# Fitting an antibody to the helices of a DUF3820 protein

The helical site on this DUF3820 family protein from Bacteroidota poses a mixed chemical problem. Leucines lie alongside hydroxyls, amides and charged groups, so a binder must cover oily surface while accommodating polar atoms. All structures and binding effects described here come from computer prediction, not from experiment.

Target: MHDAPGNKTAMINAPSLPDPSLLQQLVEMKMPFGKYKGTLICDLPTFYLEYFARKGFPAGKMGMLLSTMHEIRQNGLDNLLRPLRKRN

Starting antibody Fv: VH: EVQLVESGGGLVQPGGSLRLSCAASGFTLSSYIMSWVRQAPGKGLEWVSVILSNGVTFYADSVKGRFTISRHNSKNTLYLQMNSLRAEDTAVYYCARHLSKDEVWGQGTTVTVSS VL: DIVMTQSPSFLSASVGDRVTITCRASQGSSNLFAWYQQKPGKAPKLLIYAASKLASGVPSRFSGSGSGTEFTLTISSLQPEDFATYYCQQLDYSFKFTFGQGTKLEIK

Residues are numbered sequentially along each chain. Each step makes one or more replacements in the parent, the best design so far, and is judged against it.

## The surface around target Leu77 and Leu80

Problem 1. Does heavy L99W + light L32F improve or worsen predicted binding?

Solution. It worsens it greatly. In the parent, both leucines rest against target Leu77, and light Leu32 also meets Leu80. The variant cannot be placed reliably on the target. The aromatic rings may be too bulky, but neither replacement can be blamed alone.

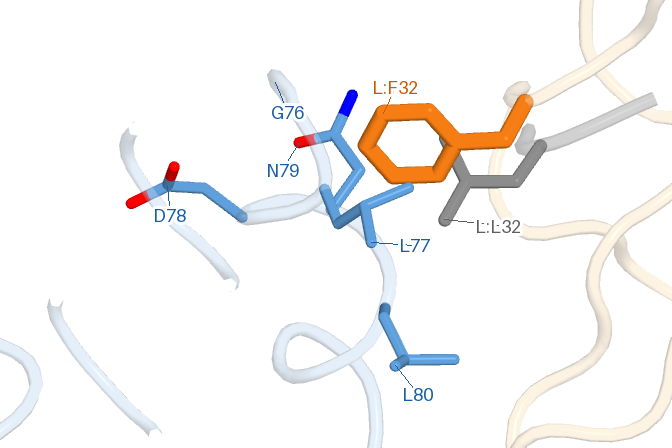
Light L32F beside target Leu77 and Leu80, with the old side chain gray, the new one orange and target residues blue. Here and below, any dashes link polar atoms that lie close in one sampled model; the text goes by what most predictions agree on, which may be fewer bonds.

Problem 2. Is light L91T bad news for binding?

Solution. Yes, predicted binding suffers badly. Light Leu91 lies against target Leu77 and Leu80, and with threonine no dependable complex emerges. A shorter, more polar side chain probably covers these leucines poorly.

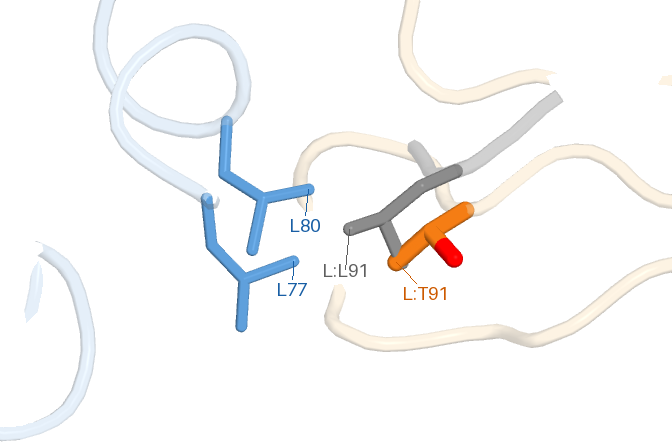
Light L91T with target Leu77 and Leu80.

Problem 3. True or false: light S29P strengthens binding.

Solution. False; predicted binding is essentially unchanged. Serine only grazes target Pro83 and proline makes no lasting contact, so little seems at stake. The parent keeps serine.

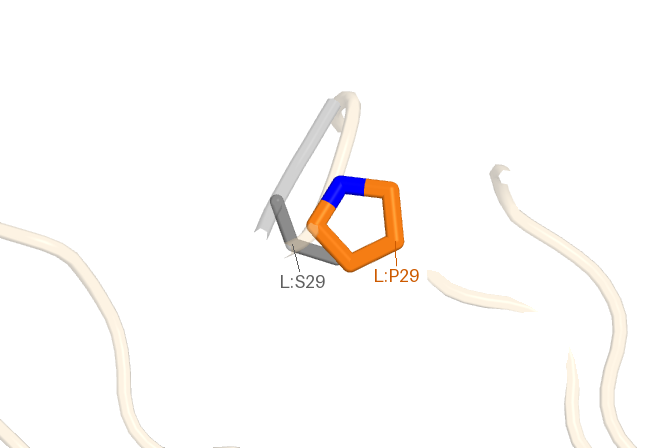
Light S29P, with no target residue near enough to draw.

## Heavy CDR2 and the polar patch

Problem 4. Does heavy N54Q improve binding?

Solution. No, it makes modelled binding far worse. Heavy Asn54 hydrogen-bonds to target Ser67 and Thr68, and through its backbone to Glu71. Glutamine leaves the docking uncertain. It offers the same amide, so its extra methylene may carry that group past its partners.

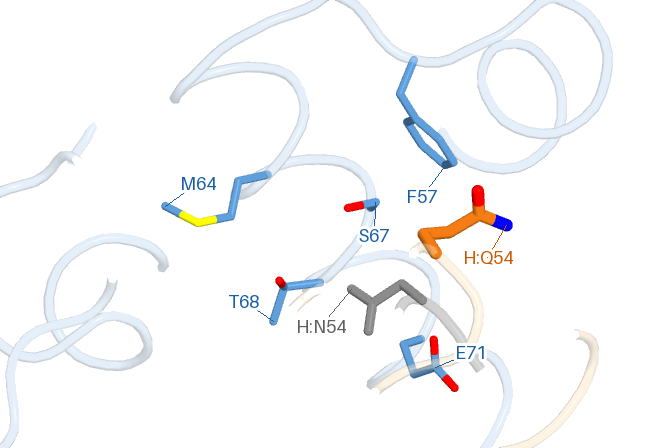
Heavy N54Q with target Ser67, Thr68 and Glu71.

Problem 5. Does the heavy S53H variant gain or lose affinity?

Solution. It loses predicted affinity. Like serine, histidine bonds to target Glu71 through both backbone and side chain, and it also presses against that residue. The antibody shifts, and light Tyr93 trades target Leu84 for Leu80 and Pro83. Making room for the ring may cost more than the added contact returns.

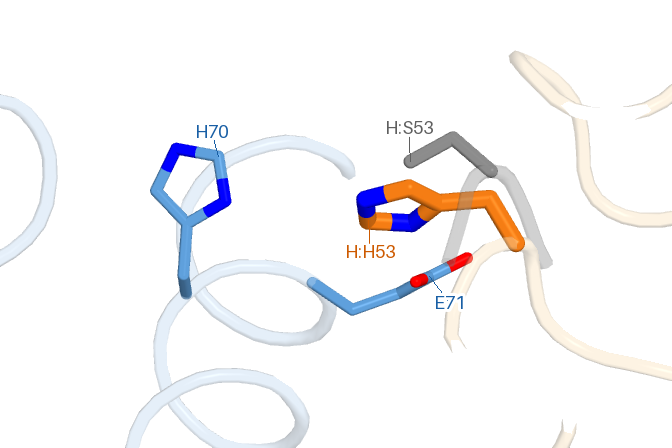
Heavy S53H with target His70 and Glu71.

## The light chain loops

Problem 6. Would you expect the light S30T variant to bind less or more tightly than the parent?

Solution. More tightly, by prediction. Serine merely brushes target Asn79, Leu80 and Pro83, whereas threonine settles against Asn79 and Leu80. The antibody also moves, bringing light Tyr93 onto target Pro83. The added methyl group plausibly fills a gap while the hydroxyl is preserved. S30T is carried forward.

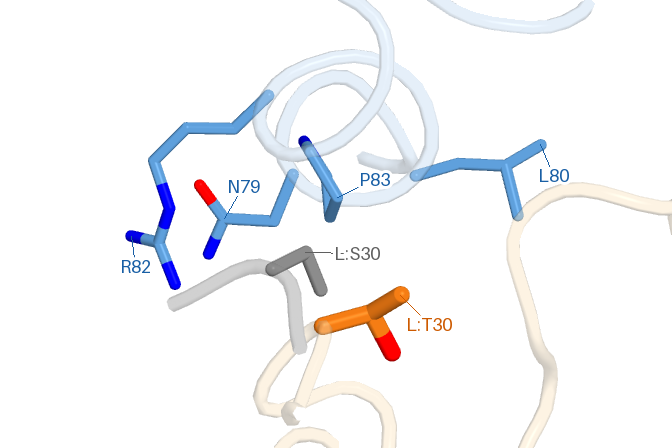
Light S30T with target Asn79, Leu80, Arg82 and Pro83.

Problem 7. Can you tell whether light Y93W improves or worsens binding?

Solution. It improves computed binding. Tryptophan lies on target Pro83 and Leu84, as tyrosine does, and light Thr30 now reaches Pro83 too. The broader ring probably covers this nonpolar patch more fully. Y93W joins S30T in the parent.

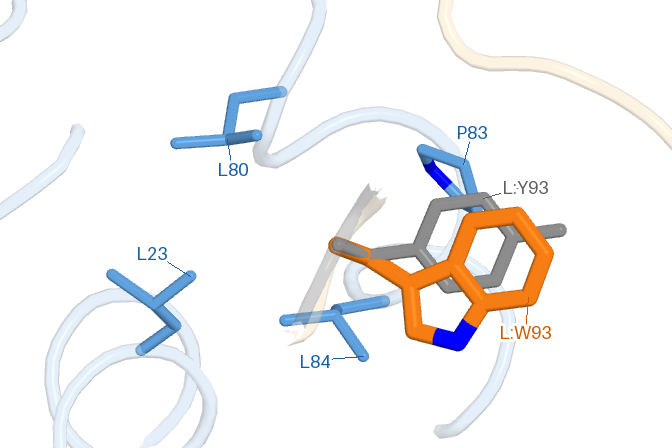
Light Y93W with target Leu23, Leu80, Pro83 and Leu84.

Problem 8. Does light S52D spell trouble for binding?

Solution. No, the prediction is neutral. Neither serine nor aspartate holds a contact with the target, so the new charge presumably faces water. The replacement is not kept.

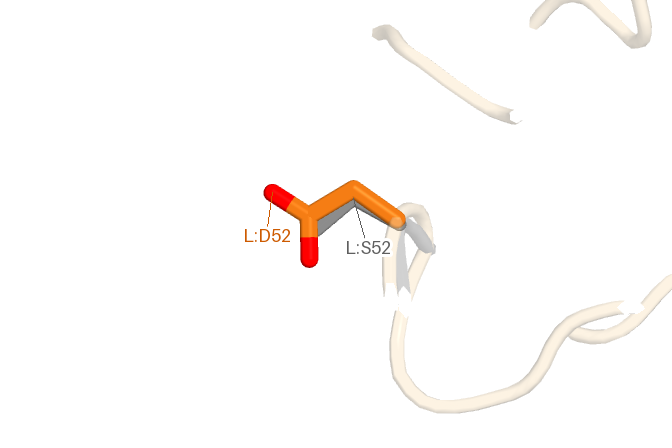
Light S52D, with no target residue within drawing range.

## Heavy CDR2 and the two CDR1 loops

Problem 9. True or false: heavy S53D + N54S strengthens binding.

Solution. False; binding is predicted to be much weaker. The parent's pair hydrogen-bonds to target Ser67, Thr68 and Glu71, while the variant finds no convincing position. Aspartate may repel Glu71, and serine may fall short of asparagine's partners, but the two effects cannot be separated.

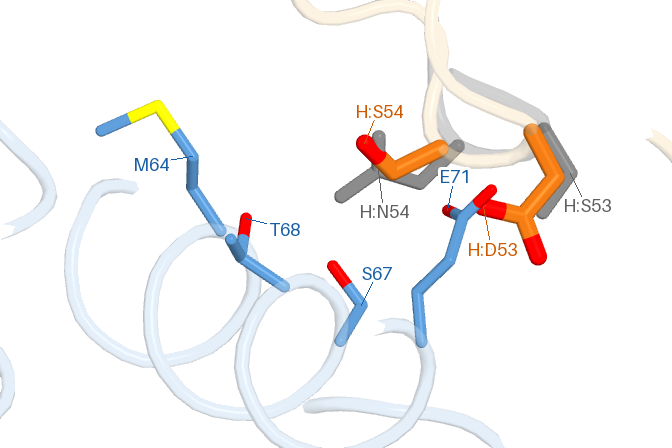
Heavy S53D + N54S laid onto the parent's pose, near target Ser67, Thr68 and Glu71.

Problem 10. Does heavy I33N + light L32I improve binding?

Solution. No, expected binding falls sharply. In the parent, heavy Ile33 leans on target Glu71 and Asn75, and light Leu32 on target Leu77, Asn79 and Leu80. The variant gives no trustworthy structure. Added polarity at the first position, altered branching at the second, or both could be responsible.

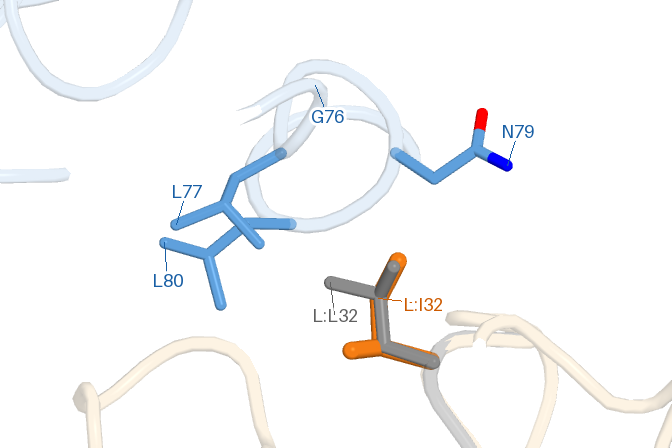
Light L32I laid onto the parent's pose, near target Leu77, Asn79 and Leu80.

Problem 11. Say whether the light L32S variant gains or loses affinity.

Solution. It loses a great deal of predicted affinity. Of leucine's target partners Leu77, Asn79 and Leu80, serine just skims Leu77. The antibody shifts: light Phe95 gains target Leu77, but heavy Leu99 loses it, and light Thr30 leaves target Pro83. Leucine's nonpolar bulk appears to help seat the surrounding loops.

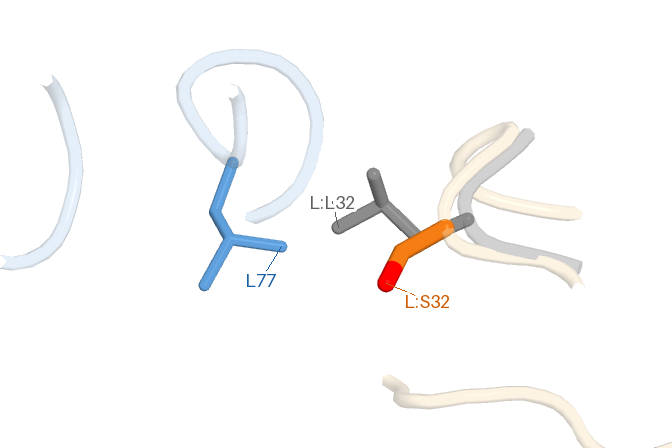
Light L32S near target Leu77, with the parent laid onto the new pose.

Problem 12. Should the heavy G55V variant bind less or more tightly than the parent?

Solution. Far less tightly, as modelled. Glycine has no stable target contact, and valine only glances off target Leu17, Pro18 and Met64. In the shifted complex, light Trp93 gains target Leu80, but heavy Val56 loses target Met64. Heavy Asn54 also loses its packing against target Ser67 and its backbone bond to Glu71. Glycine probably permits a loop shape that valine resists.

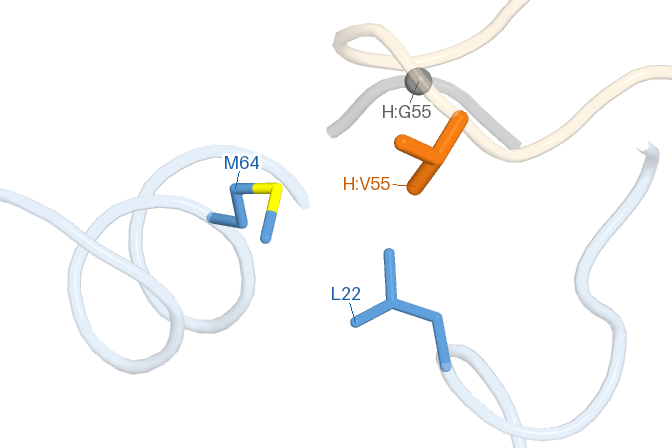
Heavy G55V near target Leu22 and Met64, with the parent laid onto the new pose.

## Light CDR3 and the target's leucines

Problem 13. Does heavy Y59I + light F95M improve or worsen binding?

Solution. It worsens predicted binding. Neither residue at heavy 59 steadily touches the target, and light Met95 keeps phenylalanine's partners, target Leu23 and Leu80. The antibody shifts, but the contacts do not explain the loss or show which replacement causes it.

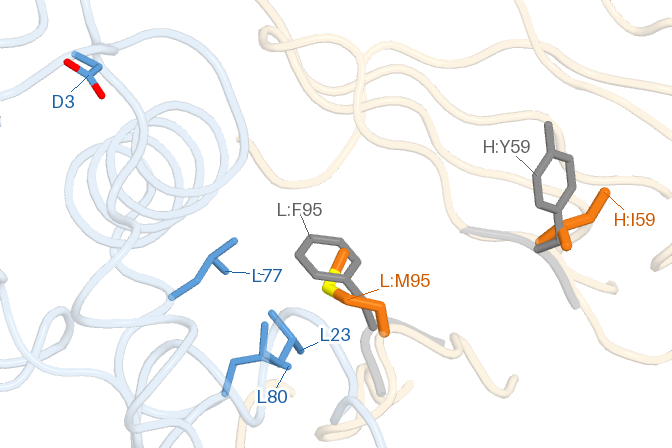
Heavy Y59I + light F95M with target Leu23, Leu77 and Leu80.

Problem 14. Is light L91I bad news for binding?

Solution. Yes, computed binding suffers severely. Both isomers touch target Leu80, but the antibody moves and the backbone of light Ser29 loses its hydrogen bond to target Arg82. Isoleucine, like the threonine tried earlier, branches next to the backbone, which suggests that shape matters here as well as oiliness.

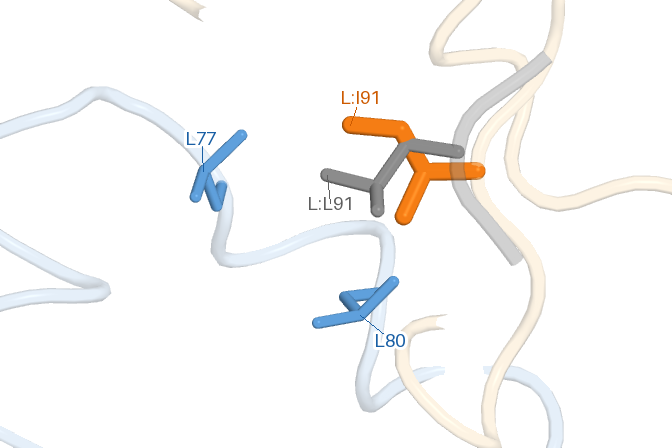
Light L91I with target Leu77 and Leu80.

## Light CDR1 and the contact with target Glu71

Problem 15. True or false: heavy S53A + light S29G strengthens binding.

Solution. True, predicted binding improves. Heavy Ala53 keeps the backbone bond to target Glu71 but gives up serine's side-chain bond. Light Gly29 loses the backbone bond to target Arg82 and only brushes Asn79, Arg82 and Pro83. Heavy Ile33 also leaves target Glu71, and light Thr30 leaves target Asn79. These losses do not explain the gain, and neither replacement can take sole credit. Both enter the parent.

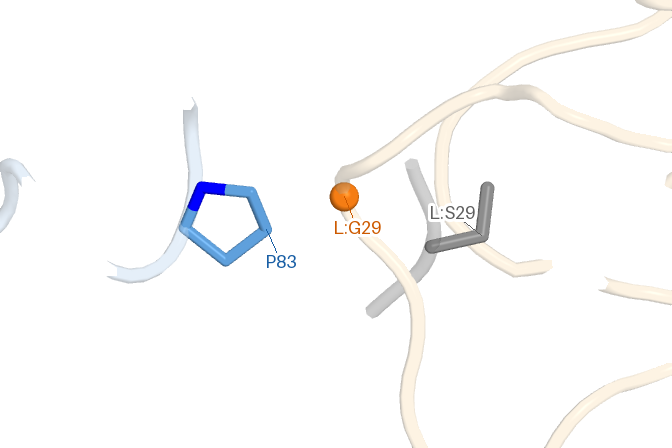
Light S29G with target Pro83.

Problem 16. Does light L32Y improve binding?

Solution. No, it makes predicted binding far worse. Tyrosine keeps leucine's contacts with target Leu77 and Leu80, adds Gly76 and Asn79, and hydrogen-bonds to the Gly76 backbone. Light Phe95 gains target Leu77, while light Thr30 loses target Pro83. The contacts alone do not account for so large a drop, though the ring may crowd a space suited to leucine.

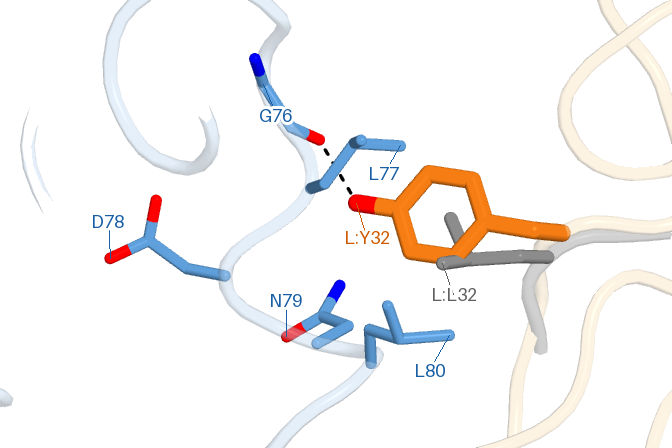
Light L32Y with target Gly76, Leu77, Asn79 and Leu80.

## The whole interface

The best design carries heavy S53A and light S29G + S30T + Y93W. It is predicted to bind far better than the start, and its interface is modelled with confidence.

Final sequence: VH: EVQLVESGGGLVQPGGSLRLSCAASGFTLSSYIMSWVRQAPGKGLEWVSVILANGVTFYADSVKGRFTISRHNSKNTLYLQMNSLRAEDTAVYYCARHLSKDEVWGQGTTVTVSS VL: DIVMTQSPSFLSASVGDRVTITCRASQGGTNLFAWYQQKPGKAPKLLIYAASKLASGVPSRFSGSGSGTEFTLTISSLQPEDFATYYCQQLDWSFKFTFGQGTKLEIK

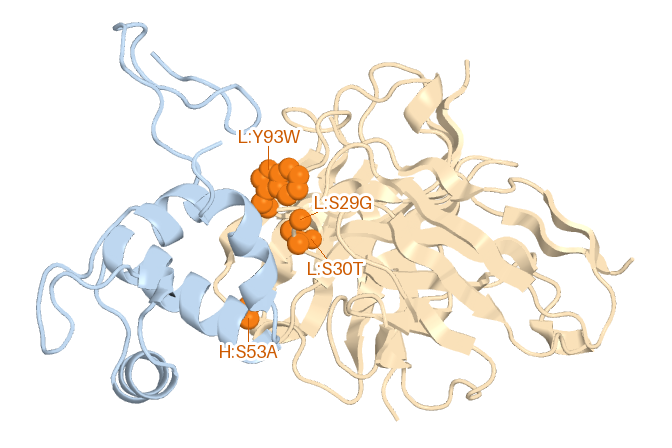
The final complex, with the target pale blue, the antibody pale orange and side chains that differ from the start as orange spheres.

The predictions favor a closely fitted nonpolar surface on the light chain. Light Leu32 covers target Leu77 and Leu80, light Leu91 meets target Leu80, and light Phe95 spans target Leu23 and Leu80. Around target Pro83, somewhat larger side chains are preferred: threonine at light 30 and tryptophan at light 93.

On the heavy chain, they favor the short amide of Asn54 against target Ser67 and Thr68, with a small uncharged residue at 53 and glycine at 55. The backbone at heavy 53 and 54 holds target Glu71, while heavy Val56 covers target Leu22 and Met64, and heavy Ile33 meets target Asn75.

The predictions argue against exchanging the leucines at light 32 and 91, lengthening heavy Asn54, or adding bulk at heavy 53 or 55, even when the new side chain offers more contacts.